Changing a minibinder against an L,D-TPase catalytic domain-containing protein

The target was an L,D-TPase catalytic domain-containing protein from Alphaproteobacteria.

Target sequence: MVNLVLTSPTTLMFGTKEYPCATGLGGIKEAKVEGDKATPAGIFGLRYIFYRPDKVETAPSNRLSCRQLTKNDGWCDDPKDPRYNNHIRLPYHARHEKLWREEDDVYDIIVVTTHNSMPVIPNNGSAIFLHVARENYVPTEGCIALSKPDLLEILKGVVPSTQLIVPKL

Starting binder: SRESIFLSILGALIKLYPSIVKKFKLNKKQQRKLLRKVIRAANAAARAILGPGFVVKDESDDDDN

Predicted complex (target, then binder):
């Protein structure tokens, strides 16, 4: 069994391979709150993957569930809403982000983690994904981001039991 | 929490990991072996503090050979 381990705010290890990454502008926090831009410390599973079928030729994994992203896919980030930190369909009545992005490639691949998901606790943070990095690995709003080639390489190796381990760095 | 203590211990040990890899120019096999040992050390320390019921899964021992 091979795990993903964050070994610095800019380095993610998978097996024997070291990958450059970006993490939250707010640093690494165990007690993350919504909007603090922190990457949560913890031990997380990988739940499923969204991918842009127009930008990613084939499903990124044959071992985790992969879902083609559509323009109607969103993610609720309203702490007062019953669907907080869950996938939702657009249009949606509560605060949310649109997952189909026109302005950049960061959500070309989205790996949904188990952060704050069983159970979901209001205001403990939302939308903590693995996703595609911006140019020069600009810090994220809390997600862990990797280059598209690196993320695709990792996803070929992950299995349902793979854990993402974020130590208190 | 018990997970929090493990994450603190792992964080302390992990801060040494990149410098050790760089200083000793560890190859990929050696890096995996070291990371696995770091995770095992964090598990053992957490178990000593919290009791034997706390375990985080480490990387497989059998893959090292």
């Amino acid at each position: 069994m091979v795990n993903l381990v964050l070994t610095s705010p800019t380095t993610l290890m998978f097996g024997t391979k070291e990958y450059p990454c970006a993490t939250g502008l707010g640093g690494i926090k165990e007690a993350k709150v919504e909007g603090d831009k922190a990457t949560p410390a913890g031990i997380f599973g990988l739940r499923y993957i969204f991918y842009r079928p127009d930008k990613v030729e084939t499903a990124p994994s044959n071992r985790l569930s992969c879902r083609q992203l559509t323009k109607n896919d969103g993610w609720c980030d309203d702490p007062k809403d019953p669907r907080y930190n869950n996938h939702i369909r657009l249009p949606y009545h509560a605060r949310h982000e649109k997952l189909w992005r026109e302005e950049d490639d960061v959500y070309d691949i989205i790996v949904v983690t188990t952060h704050n998901s069983m159970p979901v606790i209001p205001n403990n943070g939302s939308a903590i994904f693995l996703h595609v990095a911006r140019e020069n690995y600009v810090p994220t709003e809390g997600c862990i981001a990797l280059s598209k080639p690196d993320l695709l390489e990792i996803l070929k190796g992950v299995v349902p039991s793979t854990q993402l381990i974020v130590p208190k760095l | 929490s018990r997970e929090s203590i493990f994450l603190s211990i792992l964080g302390a040990l992990i801060k040494l990991y990149p410098s050790i890899v760089k200083k000793f120019k560890l190859n990929k096999k050696q890096q995996r072996k070291l990371l696995r040992k770091v995770i095992r050390a964090a598990n053992a320390a957490a178990r000593a503090i919290l009791g034997p019921g706390f375990v985080v899964k480490d990387e497989s021992d059998d893959d090292d050979n």

All structures and binding effects described here were predicted by computation, and none was measured.

1. The first mutant combined P18N in binder helix 1 with I39F in helix 2, and was predicted to boost binding greatly. Pro18 had made no lasting contact, whereas Asn18 hydrogen-bonded to the backbone of target Thr7. Ile39 had only grazed target Val5, but the larger Phe39 rested against target Ile165. Either the new hydrogen bond or the better hydrophobic fit could have contributed. Both changes were carried forward.

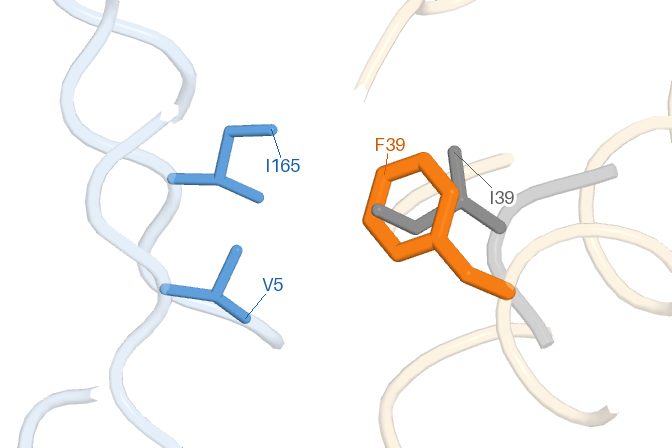
I39F beside target Val5 and Ile165, with the old side chain in gray, the new one in orange and target residues in blue. Throughout, dashed lines are the polar contacts of just the one model drawn; the text goes by what most predictions agree on, which may be fewer bonds.

2. With E3W in the opening loop and S4H in helix 1, the next mutant was expected to be a weaker binder than the best design so far. Trp3 lay against target Ile43, as Glu3 had. His4 kept the serine's hydrogen bond to target Glu30 and added one to target Lys168. Binder Leu7, however, lost its contact with target Pro167, which may have outweighed that gain. Neither change was kept.

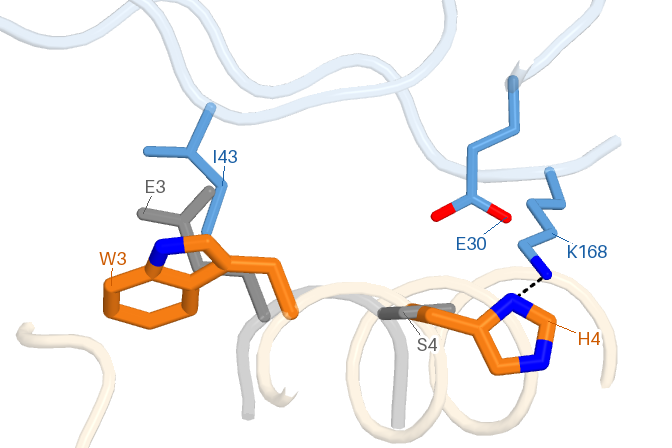
S4H and E3W with target Glu30, Ile43 and Lys168.

3. L7M in helix 1 and R32L in helix 2 were predicted to destabilize the complex severely. Met7 preserved most of the leucine's contacts but exchanged target Pro167 for Ile165, while Leu32 met target Thr16 as the arginine had. Flexible methionine may have suited this hydrophobic patch less well than branched leucine, although the contacts hardly explained so large a drop. The pair was discarded.

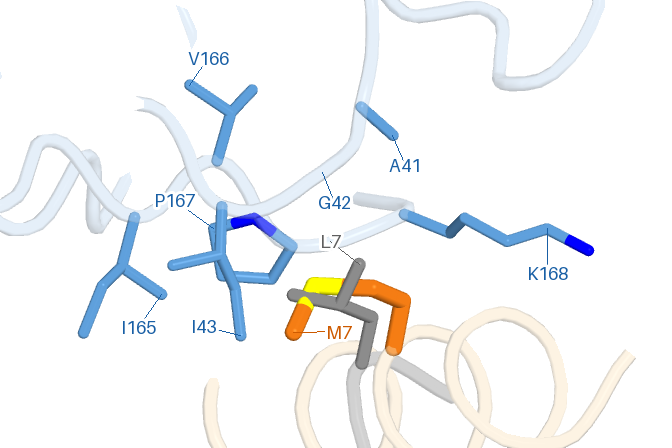
L7M among target Gly42, Ile43, Ile165, Pro167 and Lys168.

4. Pairing S4D with N18K, both in helix 1, was predicted to diminish binding. Asp4 formed a salt bridge with target Lys168 but brought a negative charge close to target Glu30, the serine's former partner. Lys18 traded the asparagine's hydrogen bond to target Thr7 for a salt bridge with target Glu18. Binder Ile14 and Leu35 also lost some packing, so the new ion pairs apparently did not repay their cost. The mutant was set aside.

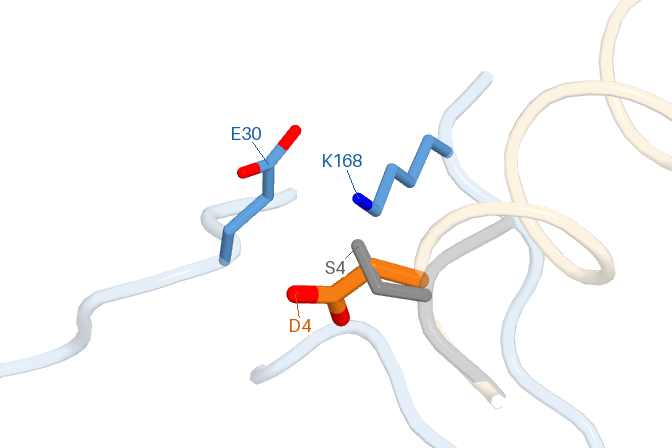
S4D with target Glu30 and Lys168.

5. A mutant carrying I14P in helix 1 and D58Q in the C-terminal loop was expected to be a much weaker binder. Ile14 had touched target Thr7, Pro167 and Leu169, but Pro14 reached only Thr7. Gln58 lay against target Met1, replacing the aspartate's hydrogen bond to target Asn3. The binder shifted, and its Lys15, Asn18 and Arg32 lost contacts. Proline lacks a backbone NH and may have distorted the helix. Both changes were dropped.

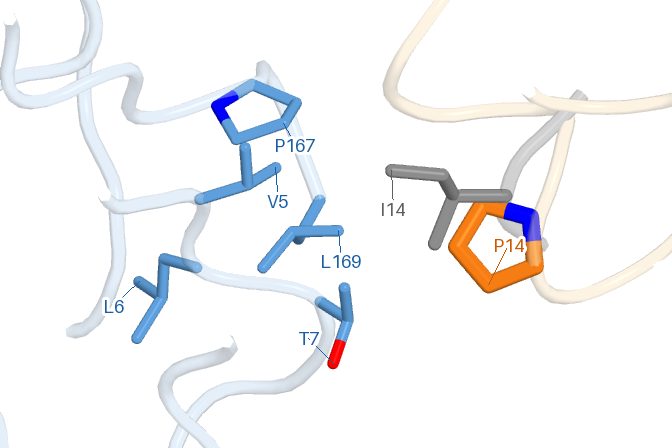
I14P near target Thr7, Pro167 and Leu169.

6. S4D together with K57F in the C-terminal loop was predicted to leave binding essentially unchanged. Asp4 again paired with target Lys168 while sitting near the like-charged Glu30. Lys57 had hydrogen-bonded to target Asn3 through its backbone, whereas Phe57 leaned on target Val5. The binder moved, gaining some contacts and losing others, which perhaps balanced out. Mutant 1 remained the best design so far.

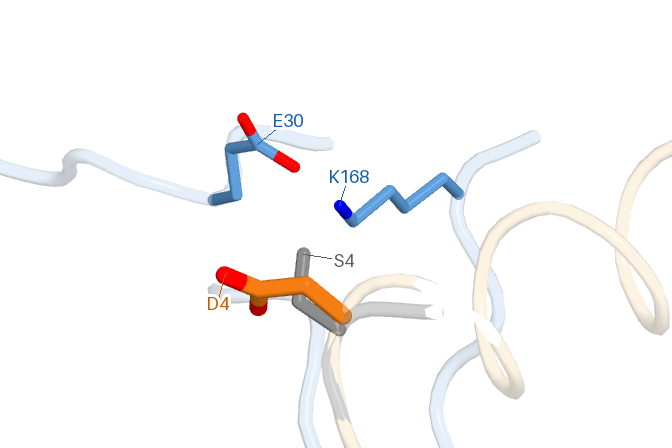
S4D alongside target Glu30 and Lys168.

7. Combining S4H with the loop change D58Y gave a mutant expected to bind about as well as the best design so far. His4 touched target Glu30 without the serine's hydrogen bond. Tyr58 held target Asn3 through a bond between backbones, covered target Val5 and hydrogen-bonded to the backbone of target Gly15. Binder Leu35 lost target Thr7, possibly offsetting the richer loop contacts. Neither change was adopted.

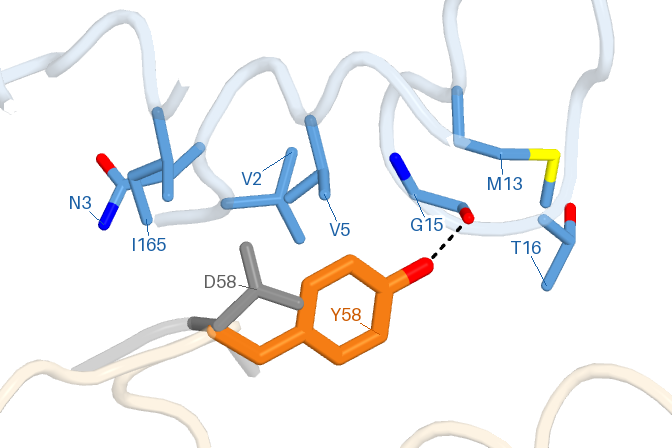
D58Y with target Asn3, Val5 and Gly15.

8. S8T and I14Y, both in helix 1, were predicted to stabilize the complex. Thr8 kept the serine's hydrogen bond to target Lys168. Tyr14 retained the isoleucine's contacts with target Thr7, Pro167 and Leu169 and extended to Val5, while binder Glu59 gained a backbone bond to target Met1. Wider coverage by the aromatic ring may have helped, though neither change was tested alone. This became the best design so far.

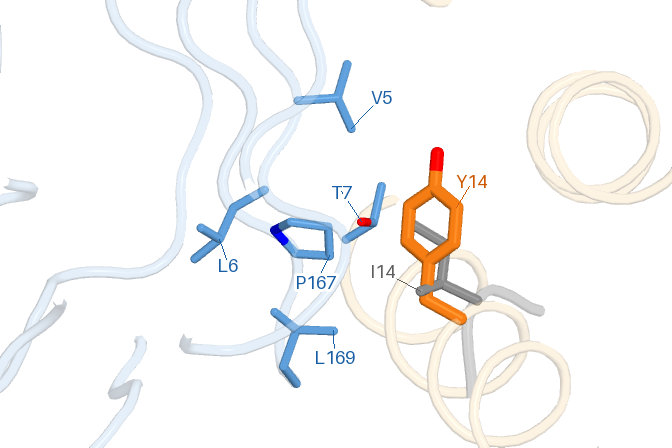
I14Y among target Val5, Thr7, Pro167 and Leu169.

9. The next mutant carried E3N in the opening loop with S4R, Y14I and Y17R in helix 1, and was expected to be a stronger binder. Arg4 replaced the serine's hydrogen bond to target Glu30 with a salt bridge, a plausible source of the gain. Binder Asn3 stayed against target Ile43, now joined by binder Phe6. The restored Ile14 gave up target Val5, and Arg17 only brushed target Thr7 and Glu18, where Tyr17 had lacked a stable contact. Binder Thr8 lost its bond to target Lys168. All four changes were carried forward, with their separate effects unknown.

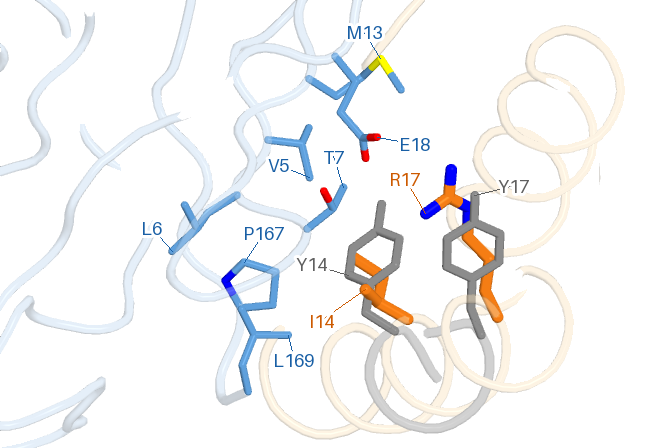
Y14I and Y17R with target Val5, Thr7, Glu18, Pro167 and Leu169.

10. R4E and K15W in helix 1 were predicted to diminish binding. Glu4 still touched target Glu30, but like charges now stood in place of the salt bridge. Lys15 had lain along target Leu169 and hydrogen-bonded to its backbone, whereas Trp15 found no lasting partner. Either loss could have accounted for the result, and the mutant was dropped.

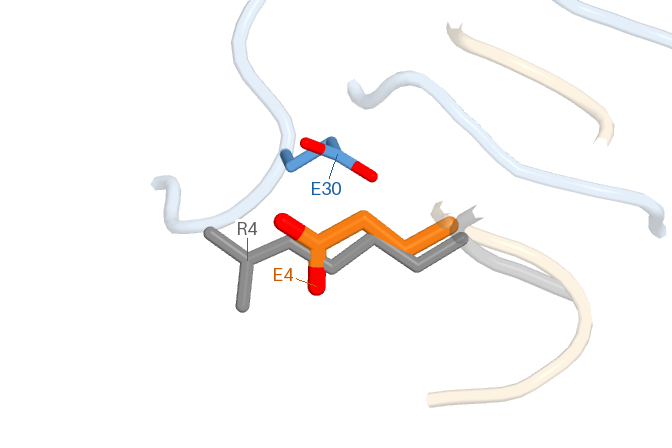
R4E next to target Glu30.

11. Introducing L7E in helix 1 and R32T in helix 2 was predicted to destabilize the complex greatly. Glu7 kept the backbone bond to target Lys168 and the contact with Gly42, but lost Ile43 and Pro167. The short Thr32 only skimmed target Thr16, where arginine had packed. A carboxylate is costly to bury and was probably a poor match for the nonpolar surface under binder Leu7. Neither change was retained.

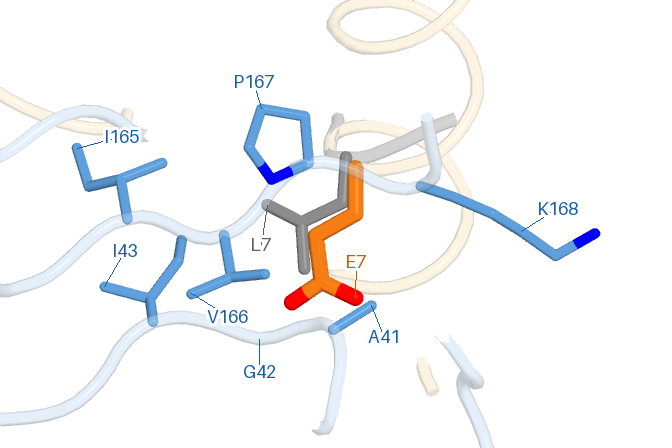
L7E among target Gly42, Ile43, Pro167 and Lys168.

12. N3E in the opening loop, R4D and T8E in helix 1, and V38F in helix 2 gave a mutant expected to be a far weaker binder. Glu3 still met target Ile43, and Phe38, like the valine, made no persistent contact. Asp4 and Glu8 both formed salt bridges with target Lys168, but the arginine's pairing with target Glu30 gave way to like charges. Helix 2 also lost its packing against target Thr7, Thr16 and Ile165, despite gains at Val5 and Met13. Attracting Lys168 seemingly could not compensate, and the changes were discarded.

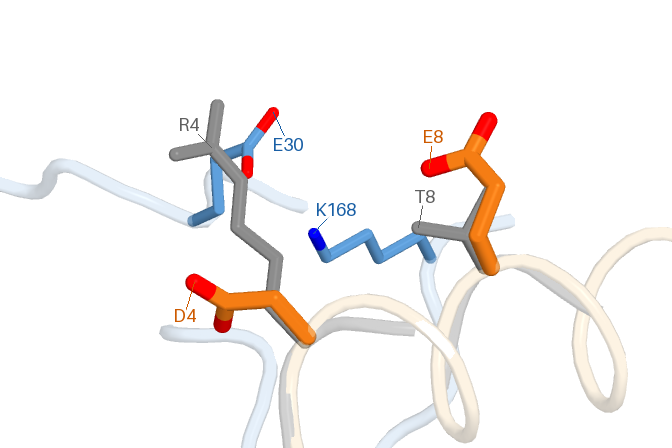
R4D and T8E with target Glu30 and Lys168.

13. Together, R4T, K15A and N18K in helix 1 and L35I in helix 2 were predicted to diminish binding sharply. Thr4 offered target Glu30 a hydrogen bond instead of a salt bridge. Ala15 no longer reached target Leu169, and Lys18 lost the bond to the backbone of target Thr7. Ile35 kept target Met13 but let go of Thr7. Every changed position gave something up, so the losses probably accumulated. Mutant 9 stayed the best design so far.

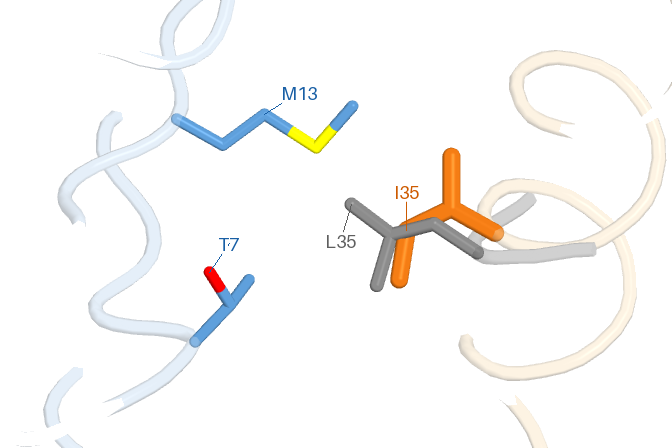
L35I beside target Thr7 and Met13.

14. With L10Y and K15L in helix 1, the mutant was expected to be a weaker binder. Tyr10 added target Val5 and Ile165 to the leucine's contact with Pro167, but binder Phe39 lost Ile165, suggesting that the rings competed for space. Leu15 still lay against target Leu169, though its side chain could not donate the lysine's hydrogen bond. The pair was not kept.

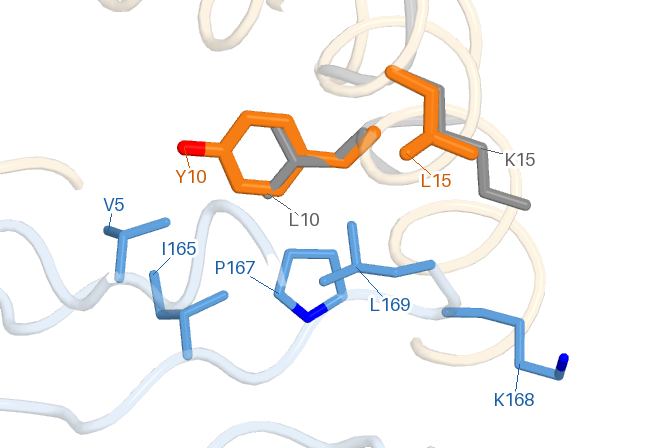
L10Y and K15L with target Val5, Ile165, Pro167 and Leu169.

15. T8S and K15L in helix 1, R32V in helix 2 and D58I in the C-terminal loop were predicted to leave the complex about as stable as before. Ser8, like the threonine, stayed at the fringe of the interface. Leu15 and Val32 maintained packing against target Leu169 and Thr16, respectively. Ile58 bonded to target Asn3 through its backbone and added a hydrophobic contact with target Val5, perhaps making up for the lost Lys15 hydrogen bond. None was adopted.

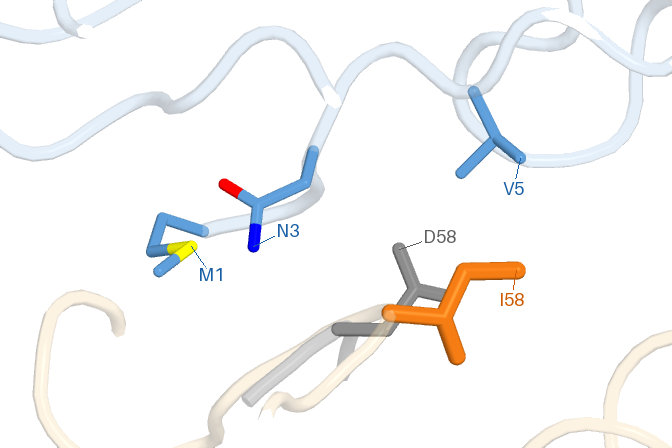
D58I near target Met1, Asn3 and Val5.

16. F6M and L10F in helix 1 were predicted to destabilize the complex severely. Phe6 had rested on target Ile43 and Leu10 on target Pro167. The mutant could not be placed reliably on the target, so its contacts were unknown. Side-chain shape may have mattered, since both replacements were still hydrophobic. The mutant was discarded.

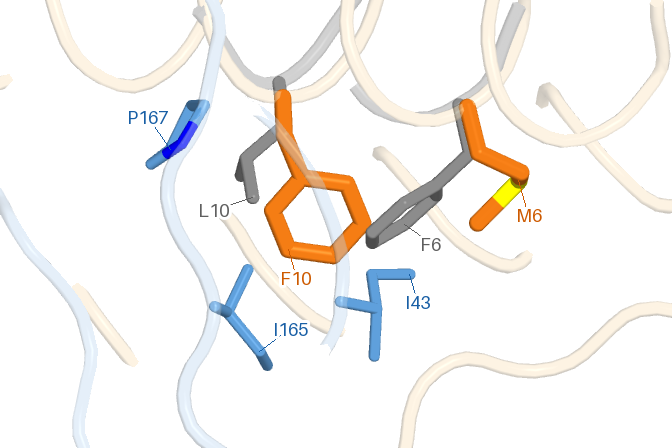
L10F and F6M with target Ile43, Ile165 and Pro167.

17. A mutant with I14V in helix 1, Q31E and F39W in helix 2, and D58E in the C-terminal loop was expected to be a much weaker binder. The smaller Val14 lost target Pro167. Glu31 placed a negative charge near target Glu18, which the neutral glutamine had merely grazed. Trp39 kept the contact with target Ile165, but Glu58 lost the hydrogen bond to target Asn3. Lost contacts and repulsion may have acted together, and all four changes were dropped.

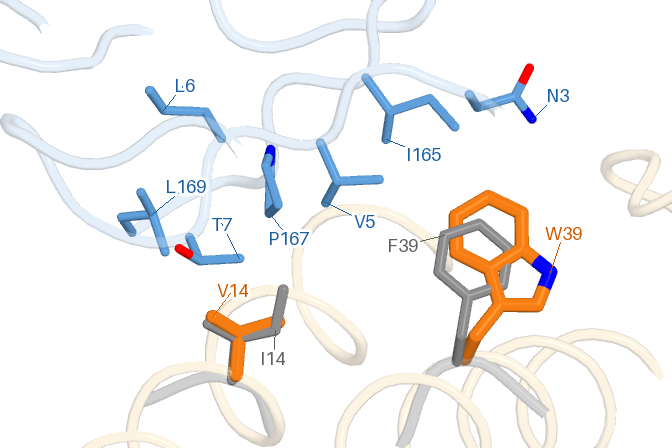
I14V and F39W with target Thr7, Ile165, Pro167 and Leu169.

18. I14A in helix 1 and L35Q in helix 2 were predicted to diminish binding greatly. Ala14 lost target Pro167 and scarcely reached Thr7 and Leu169, while the polar Gln35 held target Met13 but not Thr7. A new salt bridge between binder Arg17 and target Glu18 apparently could not replace the missing nonpolar bulk. Neither change was kept.

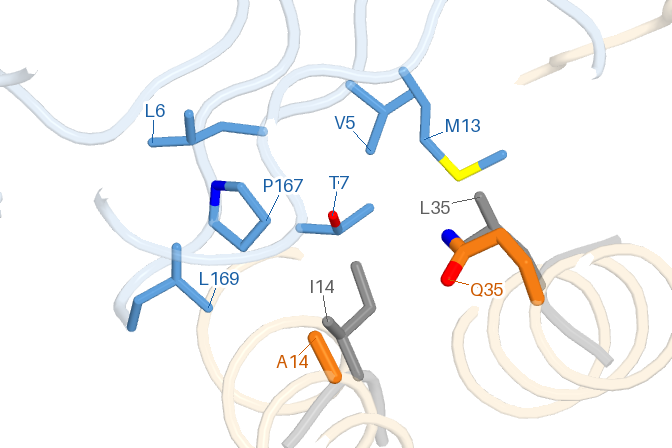
I14A and L35Q with target Thr7, Met13, Pro167 and Leu169.

The best design overall was mutant 9, which was expected to be a far stronger binder than the starting design and had a confidently predicted interface. It differed from the start by E3N, S4R, S8T, Y17R, P18N and I39F.

Final binder: SRNRIFLTILGALIKLRNSIVKKFKLNKKQQRKLLRKVFRAANAAARAILGPGFVVKDESDDDDN

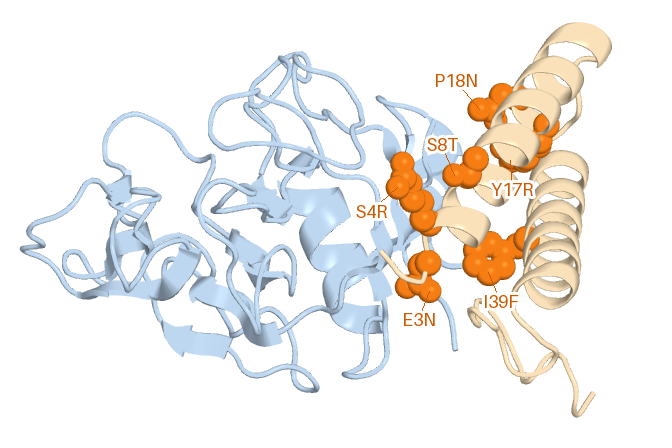
The whole final complex, with the target in pale blue, the binder in pale orange and side chains that differ from the start as orange spheres.

The predictions favored a hydrophobic face on helix 1, with binder Phe6, Leu7, Leu10 and Ile14 covering target Ile43, Pro167 and Leu169. Position 14 appeared to need bulk, from isoleucine or tyrosine. On helix 2, they favored Leu35 against target Thr7 and Met13, and Phe39 against target Ile165. Around this core, the preferred polar contacts were binder Arg4 with target Glu30, and binder Asn18 and Lys15 with the backbones of target Thr7 and Leu169. Binder positions 15, 32, 57 and 58 tolerated some hydrophobic replacements, without a net predicted gain.

Because changes always came in groups, these preferences remained inferences. The predictions argued against methionine or glutamate at binder position 7, proline or small residues at 14, lysine at 18, and isoleucine or glutamine at 35. Acidic side chains near target Glu30 or Glu18 usually accompanied weaker predicted binding, and extra salt bridges generally did not make up for lost hydrophobic packing.